Scientist: How does a binder cover a surface where hydrophobic side chains lie among charged groups and exposed backbone? That is the problem on dTDP-4-dehydrorhamnose 3,5-epimerase from Mycobacterium tuberculosis.

The target: MKARELDVPGAWEITPTIHVDSRGLFFEWLTDHGFRAFAGHSLDVRQVNCSVSSAGVLRGLHFAQLPPSQAKYVTCVSGSVFDVVVDIREGSPTFGRWDSVLLDDQDRRTIYVSEGLAHGFLALQDNSTVMYLCSAEYNPQREHTICATDPTLAVDWPLVDGAAPSLSDRDAAAPSFEDVRASGLLPRWEQTQRFIGEMRGT

The starting minibinder, 78 residues long: MNRDDENYLYYYIIFRADDTPRGYRVQIFVFLFRGGKRIGFVGYAKIRFESLEDARRLARAVERLARDNDNVVADVRV

Colleague: Every structure and effect here is computed, not measured.

Scientist: What does R16Y/F29V do? Binder Arg16 touches target Asp156, and Phe29, one strand over, touches target Phe82 and Pro158.

Colleague: It is predicted to bind worse. Tyr16 gains a hydrogen bond to the target's Trp157 backbone, but Val29 loses Phe82, which may cost more.

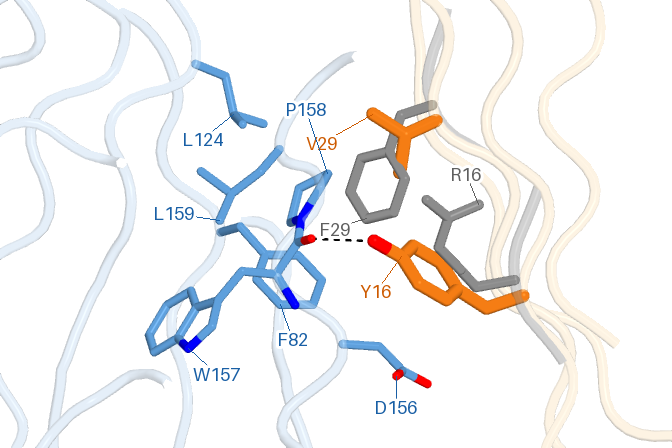
R16Y/F29V near target Phe82, Asp156 and Pro158, with old side chains gray, new ones orange and target residues blue. Throughout, dashed lines are the polar contacts of just the one model drawn; some don't hold up in repeat predictions, and the text doesn't count them.

Scientist: And D18R? Binder Asp18, on the first strand, sits near target Asp156.

Colleague: The predicted effect is slightly positive, making this the working design. Arg18 meets target Trp98 and the Ala154 backbone and forms a salt bridge with Asp156, probably turning repulsion into attraction.

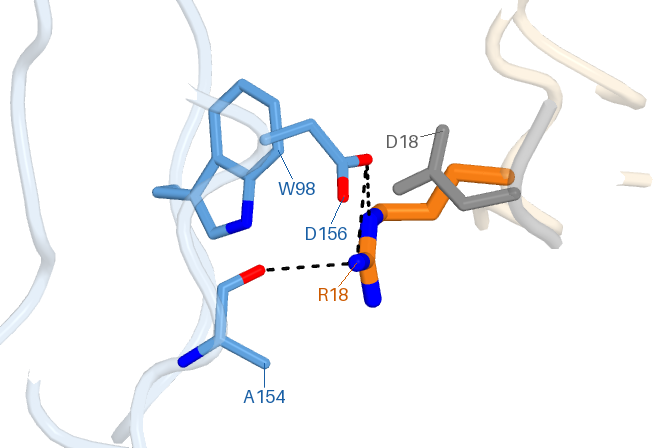
D18R beside target Trp98, Ala154 and Asp156.

Scientist: What about R38Y/E50K? Third-strand Arg38 touches target Ala55, while loop residue Glu50 has no steady partner.

Colleague: Predicted binding is slightly reduced. Tyr38 keeps Ala55 and bonds to the target's Leu124 backbone, and Lys50 stays unengaged, so the contacts don't explain it.

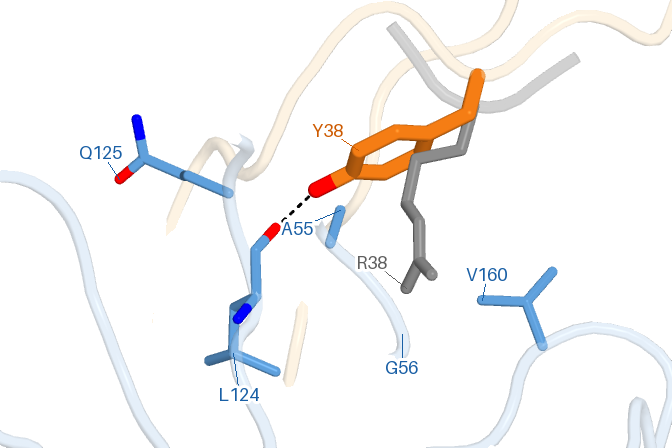
R38Y beside target Ala55 and Leu124.

Scientist: Y12H/F41I? Binder Tyr12 touches target Val160 and hydrogen-bonds to Asp161; binder Phe41 covers target Ser80, Leu102 and Leu124.

Colleague: Predicted binding is essentially unchanged. His12 keeps only Val160, and Ile41 only Leu102. A new bond from binder Arg38 to the Leu124 backbone may compensate.

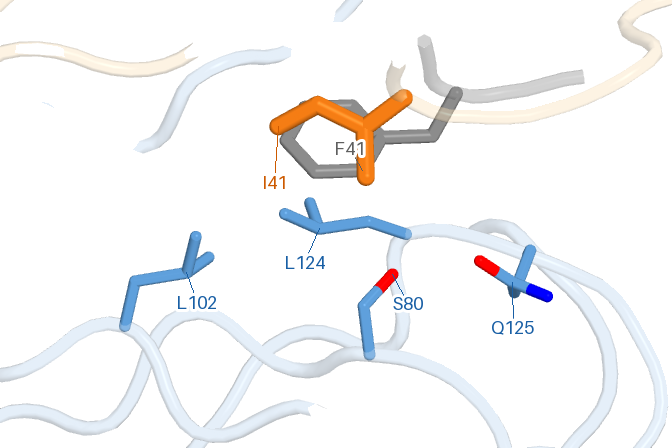
F41I near target Ser80, Leu102 and Leu124.

Scientist: How about T20R/F33L? Binder loop residue Thr20 grazes target Asp7, and second-strand Phe33 rests against target Val160.

Colleague: That is expected to reduce affinity. Arg20 bonds to the target's Trp98 backbone and Leu33 retains Val160, but binder Tyr12 and Arg18 each lose a hydrogen bond, perhaps outweighing the gain.

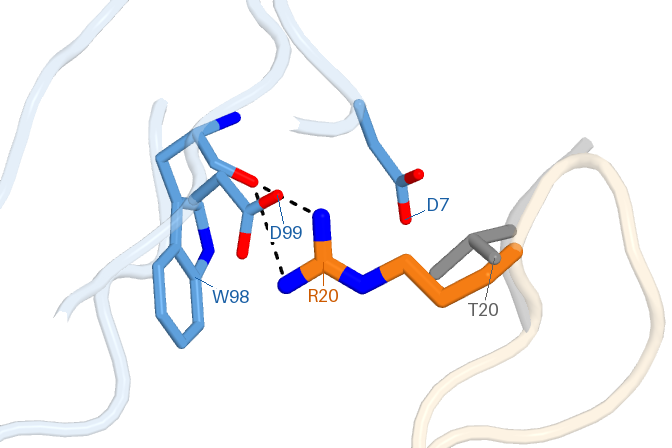
T20R near target Asp7 and Trp98.

Scientist: And R16K/K46H? Arg16 touches target Asp156. Third-strand Lys46, though near target Arg4, pairs with Asp99 and bonds to the Ser100 backbone.

Colleague: This mutant is predicted to bind far worse. Lys16 gains a salt bridge to Asp156 as binder Arg18 loses its own, and His46 makes no lasting contact. Histidine, shorter and mostly neutral, probably cannot replace lysine there.

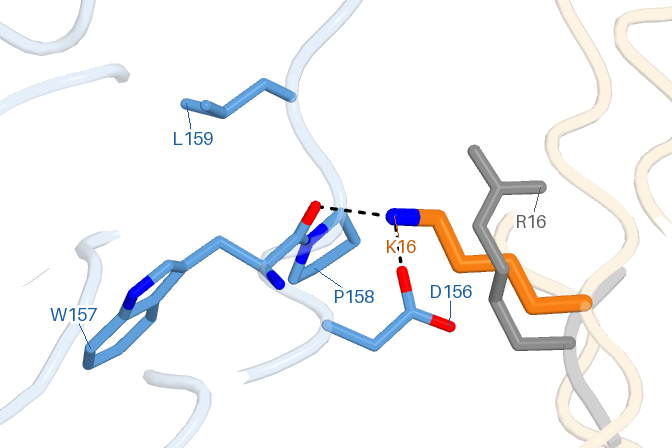
R16K beside target Asp156 and Trp157.

Scientist: What of R18H/Q27E? Arg18 pairs with target Asp156; second-strand Gln27 touches target Phe82 and bonds to Ser100.

Colleague: It is predicted to be tolerated, without gain. His18 hydrogen-bonds to Asp156 and Glu27 keeps both partners, which may preserve the balance.

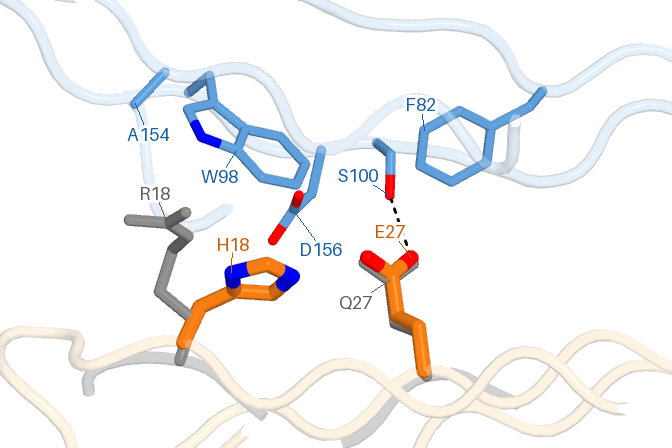
R18H/Q27E among target Phe82, Ser100 and Asp156.

Scientist: I39K/R48Y, both on the third strand? Ile39 has no steady partner, and Arg48 pairs with target Asp7 close to Arg4.

Colleague: Predicted binding is slightly improved, and both changes enter the working design. Lys39 stays unengaged. Tyr48 hydrogen-bonds to Asp7, possibly holding it without repelling Arg4.

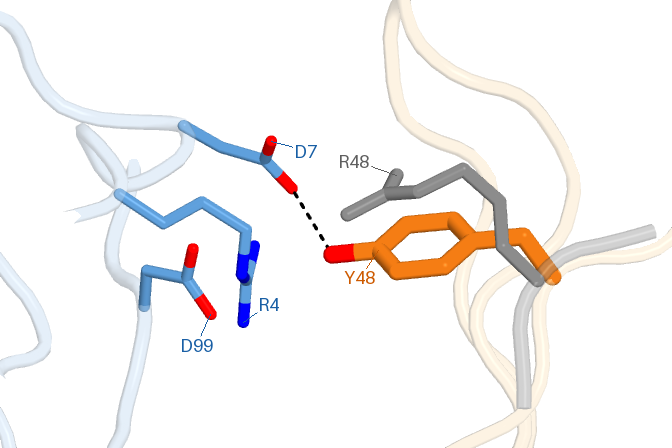
R48Y near target Arg4 and Asp7.

Scientist: What about R38Y alone? Arg38 now touches target Ala55 and bonds to the Leu124 backbone.

Colleague: The predicted effect is neutral, so arginine stays. Tyr38 makes the same contacts, suggesting that charge matters little here.

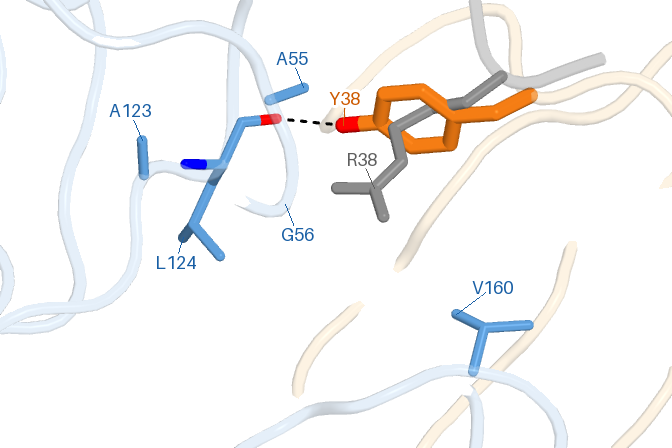
R38Y beside target Ala55 and Leu124.

Scientist: And R18M/F41T? Arg18 engages target Trp98, Ala154 and Asp156, while Phe41 covers target Ser80, Leu102 and Leu124.

Colleague: Predicted binding is about the same. Met18 keeps only Trp98, and Thr41 hardly reaches the target. Binder Arg77 picks up Asp156, perhaps masking a loss.

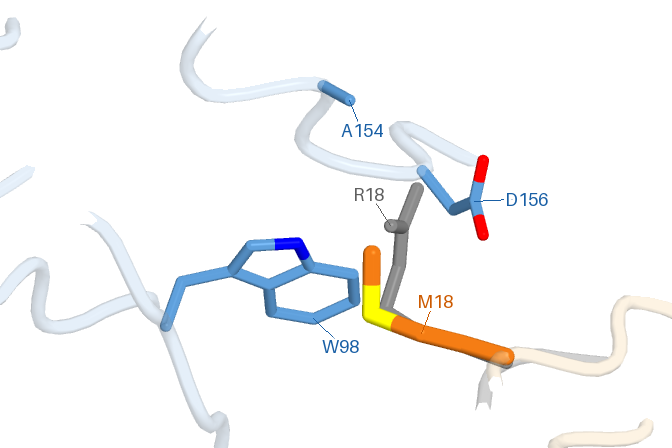
R18M near target Trp98, Ala154 and Asp156.

Scientist: How does N2S/F41L fare? Binder loop residue Asn2 lacks a steady contact, and Phe41 covers that same patch.

Colleague: It is predicted to be slightly advantageous, and both changes carry forward. Ser2 remains unengaged, while Leu41 touches target Leu102 and Leu124. Leucine suits those neighbors, but no new contact explains the gain.

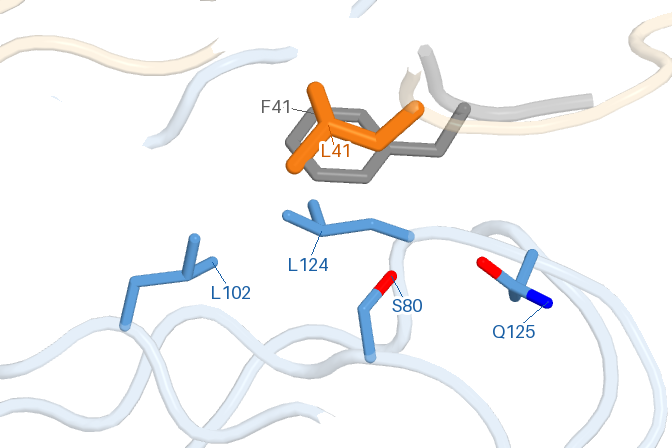
F41L beside target Leu102 and Leu124.

Scientist: Q27L/R38Y? Gln27 contacts target Phe82 and Ser100; Arg38 contacts target Ala55 and the Leu124 backbone.

Colleague: This is expected to enhance affinity slightly and becomes the working design. Leu27 gives up Ser100 to lie against target Phe82 and Trp98, and Tyr38 adds packing against Leu124. Since R38Y alone is neutral, hydrophobic contact from Leu27 is the likelier cause.

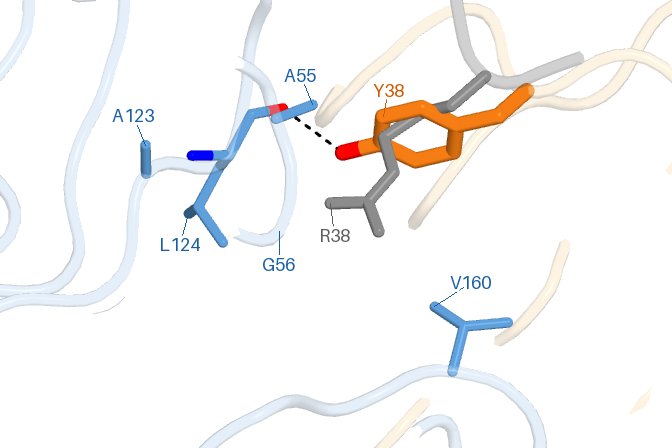
R38Y near target Ala55, Leu124 and Val160.

Scientist: What about Y12R/F29I? Tyr12 holds target Val160 and Asp161, and Phe29 meets target Phe82 and Pro158.

Colleague: The predicted effect is negative. Arg12 touches Asp161 without tyrosine's hydrogen bonds, while Ile29 keeps both partners. Lost bonds or altered packing could be responsible.

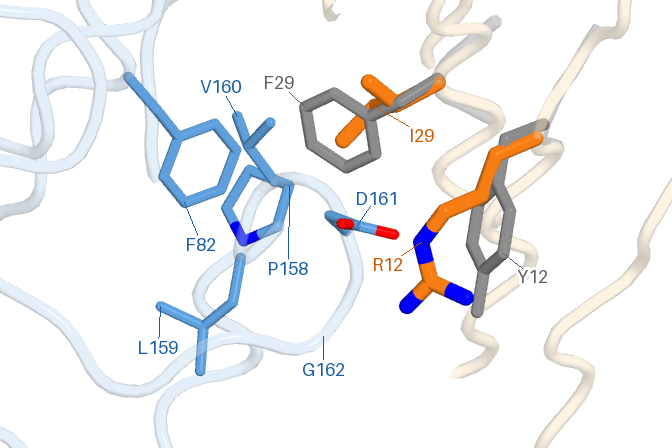
Y12R/F29I near target Phe82, Pro158 and Asp161.

Scientist: And D19E/Y48R? Binder Asp19 bonds through its backbone to target Arg97, and Tyr48 bonds to target Asp7.

Colleague: Predicted binding is unchanged. Glu19 keeps the backbone bond. Arg48 pairs with target Asp7 and Asp99, possibly offsetting repulsion from Arg4, so tyrosine has no clear edge.

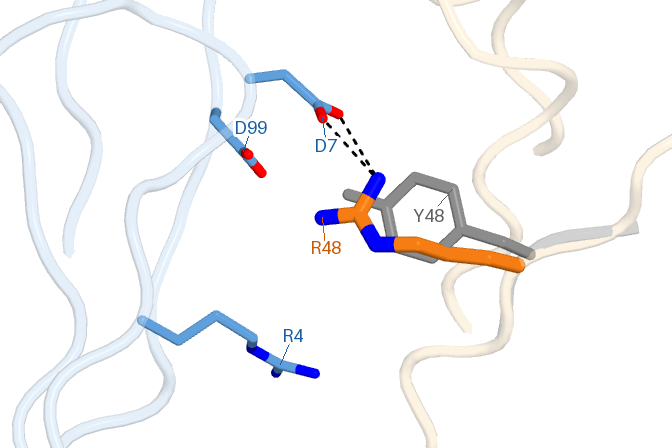
Y48R among target Arg4, Asp7 and Asp99.

Scientist: What does F29I do alone, replacing the ring against target Phe82 and Pro158?

Colleague: It is predicted to be damaging. Ile29 still touches both, but binder Ile14 loses target Val160, and Tyr38 loses packing against target Leu124. The ring may help seat the surrounding sheet.

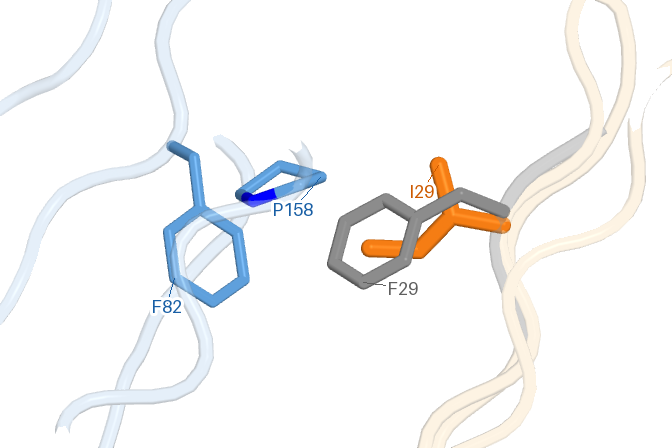
F29I beside target Phe82 and Pro158.

Scientist: Y44V/K46H? On the third strand, Tyr44 touches target Leu102, and Lys46 holds target Asp99 and Ser100.

Colleague: Predicted binding is greatly reduced. The binder cannot be placed reliably, so its new contacts are unknown. Removing neighboring hydrophobic and charged contacts together may unseat it.

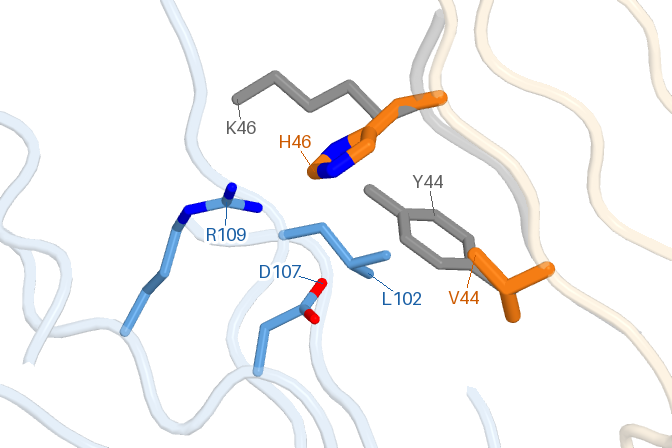
Y44V/K46H with target Leu102, Asp107 and Arg109, the old binder overlaid on the new pose.

Scientist: How about Y12K/R18M? Tyr12 engages target Val160 and Asp161; Arg18 engages target Trp98, Ala154 and Asp156.

Colleague: The mutant is predicted to bind worse. Lys12 bonds only to the Val160 backbone, and Met18 keeps only Trp98. R18M is tolerated alongside F41T, so suspicion leans toward Lys12.

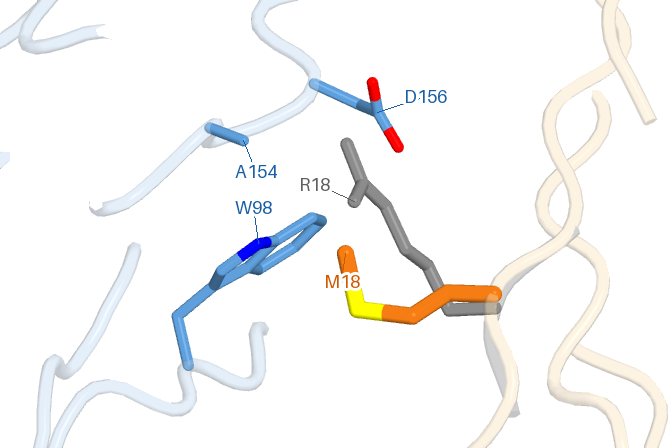
R18M beside target Trp98 and Asp156.

Scientist: And Y12N/K46H, where Tyr12 holds target Val160 and Asp161, and Lys46 holds target Asp99 and Ser100?

Colleague: This pair is expected to reduce affinity. Asn12 keeps a bond to Asp161 but loses the packing, and His46 only brushes lysine's partners. The missing salt bridge plausibly contributes.

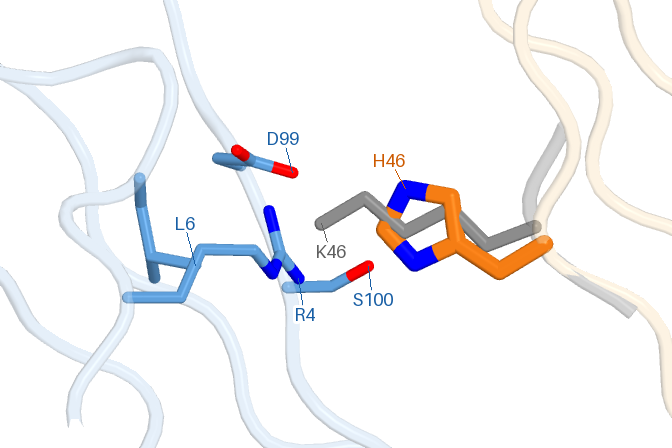
K46H near target Arg4, Asp99 and Ser100.

Scientist: What of R22M/Y44W? Binder loop residue Arg22 pairs with target Asp7 and bonds to the Glu5 and Leu6 backbone; Tyr44 touches target Leu102.

Colleague: Predicted binding is reduced. Trp44 retains Leu102, while Met22 merely rests against Asp7. Losing arginine's polar bonds seems the likely cause, though tryptophan's bulk could contribute.

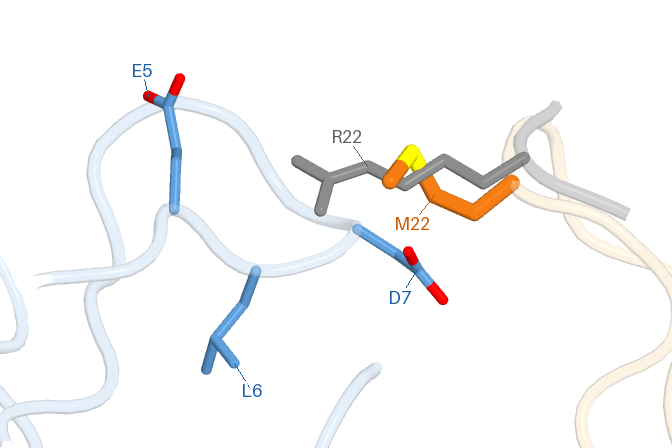
R22M beside target Glu5, Leu6 and Asp7.

Scientist: Which design comes out best overall?

Colleague: The one carrying N2S/D18R/Q27L/R38Y/I39K/F41L/R48Y. Through slight steps, it is predicted to bind far better than the start, with a confidently modelled interface.

Its sequence: MSRDDENYLYYYIIFRARDTPRGYRVLIFVFLFRGGKYKGLVGYAKIYFESLEDARRLARAVERLARDNDNVVADVRV

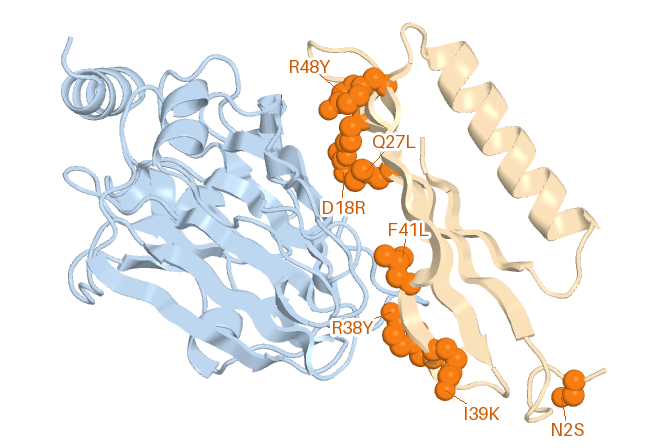
The final complex, with the target pale blue, the binder pale orange and changed side chains as orange spheres.

Scientist: So what does this target want from a binder?

Colleague: The predictions favor a hydrophobic sheet face with a polar rim. In the middle, binder Leu27 and Phe29 cover target Phe82, Trp98 and Pro158, with phenylalanine preferred over isoleucine at 29. Binder Ile14, Phe31 and Phe33 gather around target Val160, while Leu41 and Tyr44 meet target Leu102. Binder positions 38 and 41 tolerate some variety.

At the rim, they favor long, positive side chains facing the target's aspartates: Lys46 at Asp99, Arg22 at Asp7, Arg25 at both, and Arg18 at Asp156. Neutral residues also pass at 18 in paired changes, so removing the acid may matter most. Binder Tyr12 combines packing with hydrogen bonds to target Asp161, though histidine appears tolerated.

They disfavor aspartate at binder position 18 and smaller, branched residues at 29. Every mutant with histidine at 46, methionine at 22 or a nonaromatic residue at 12 is also predicted to bind worse, although none of those changes appears alone.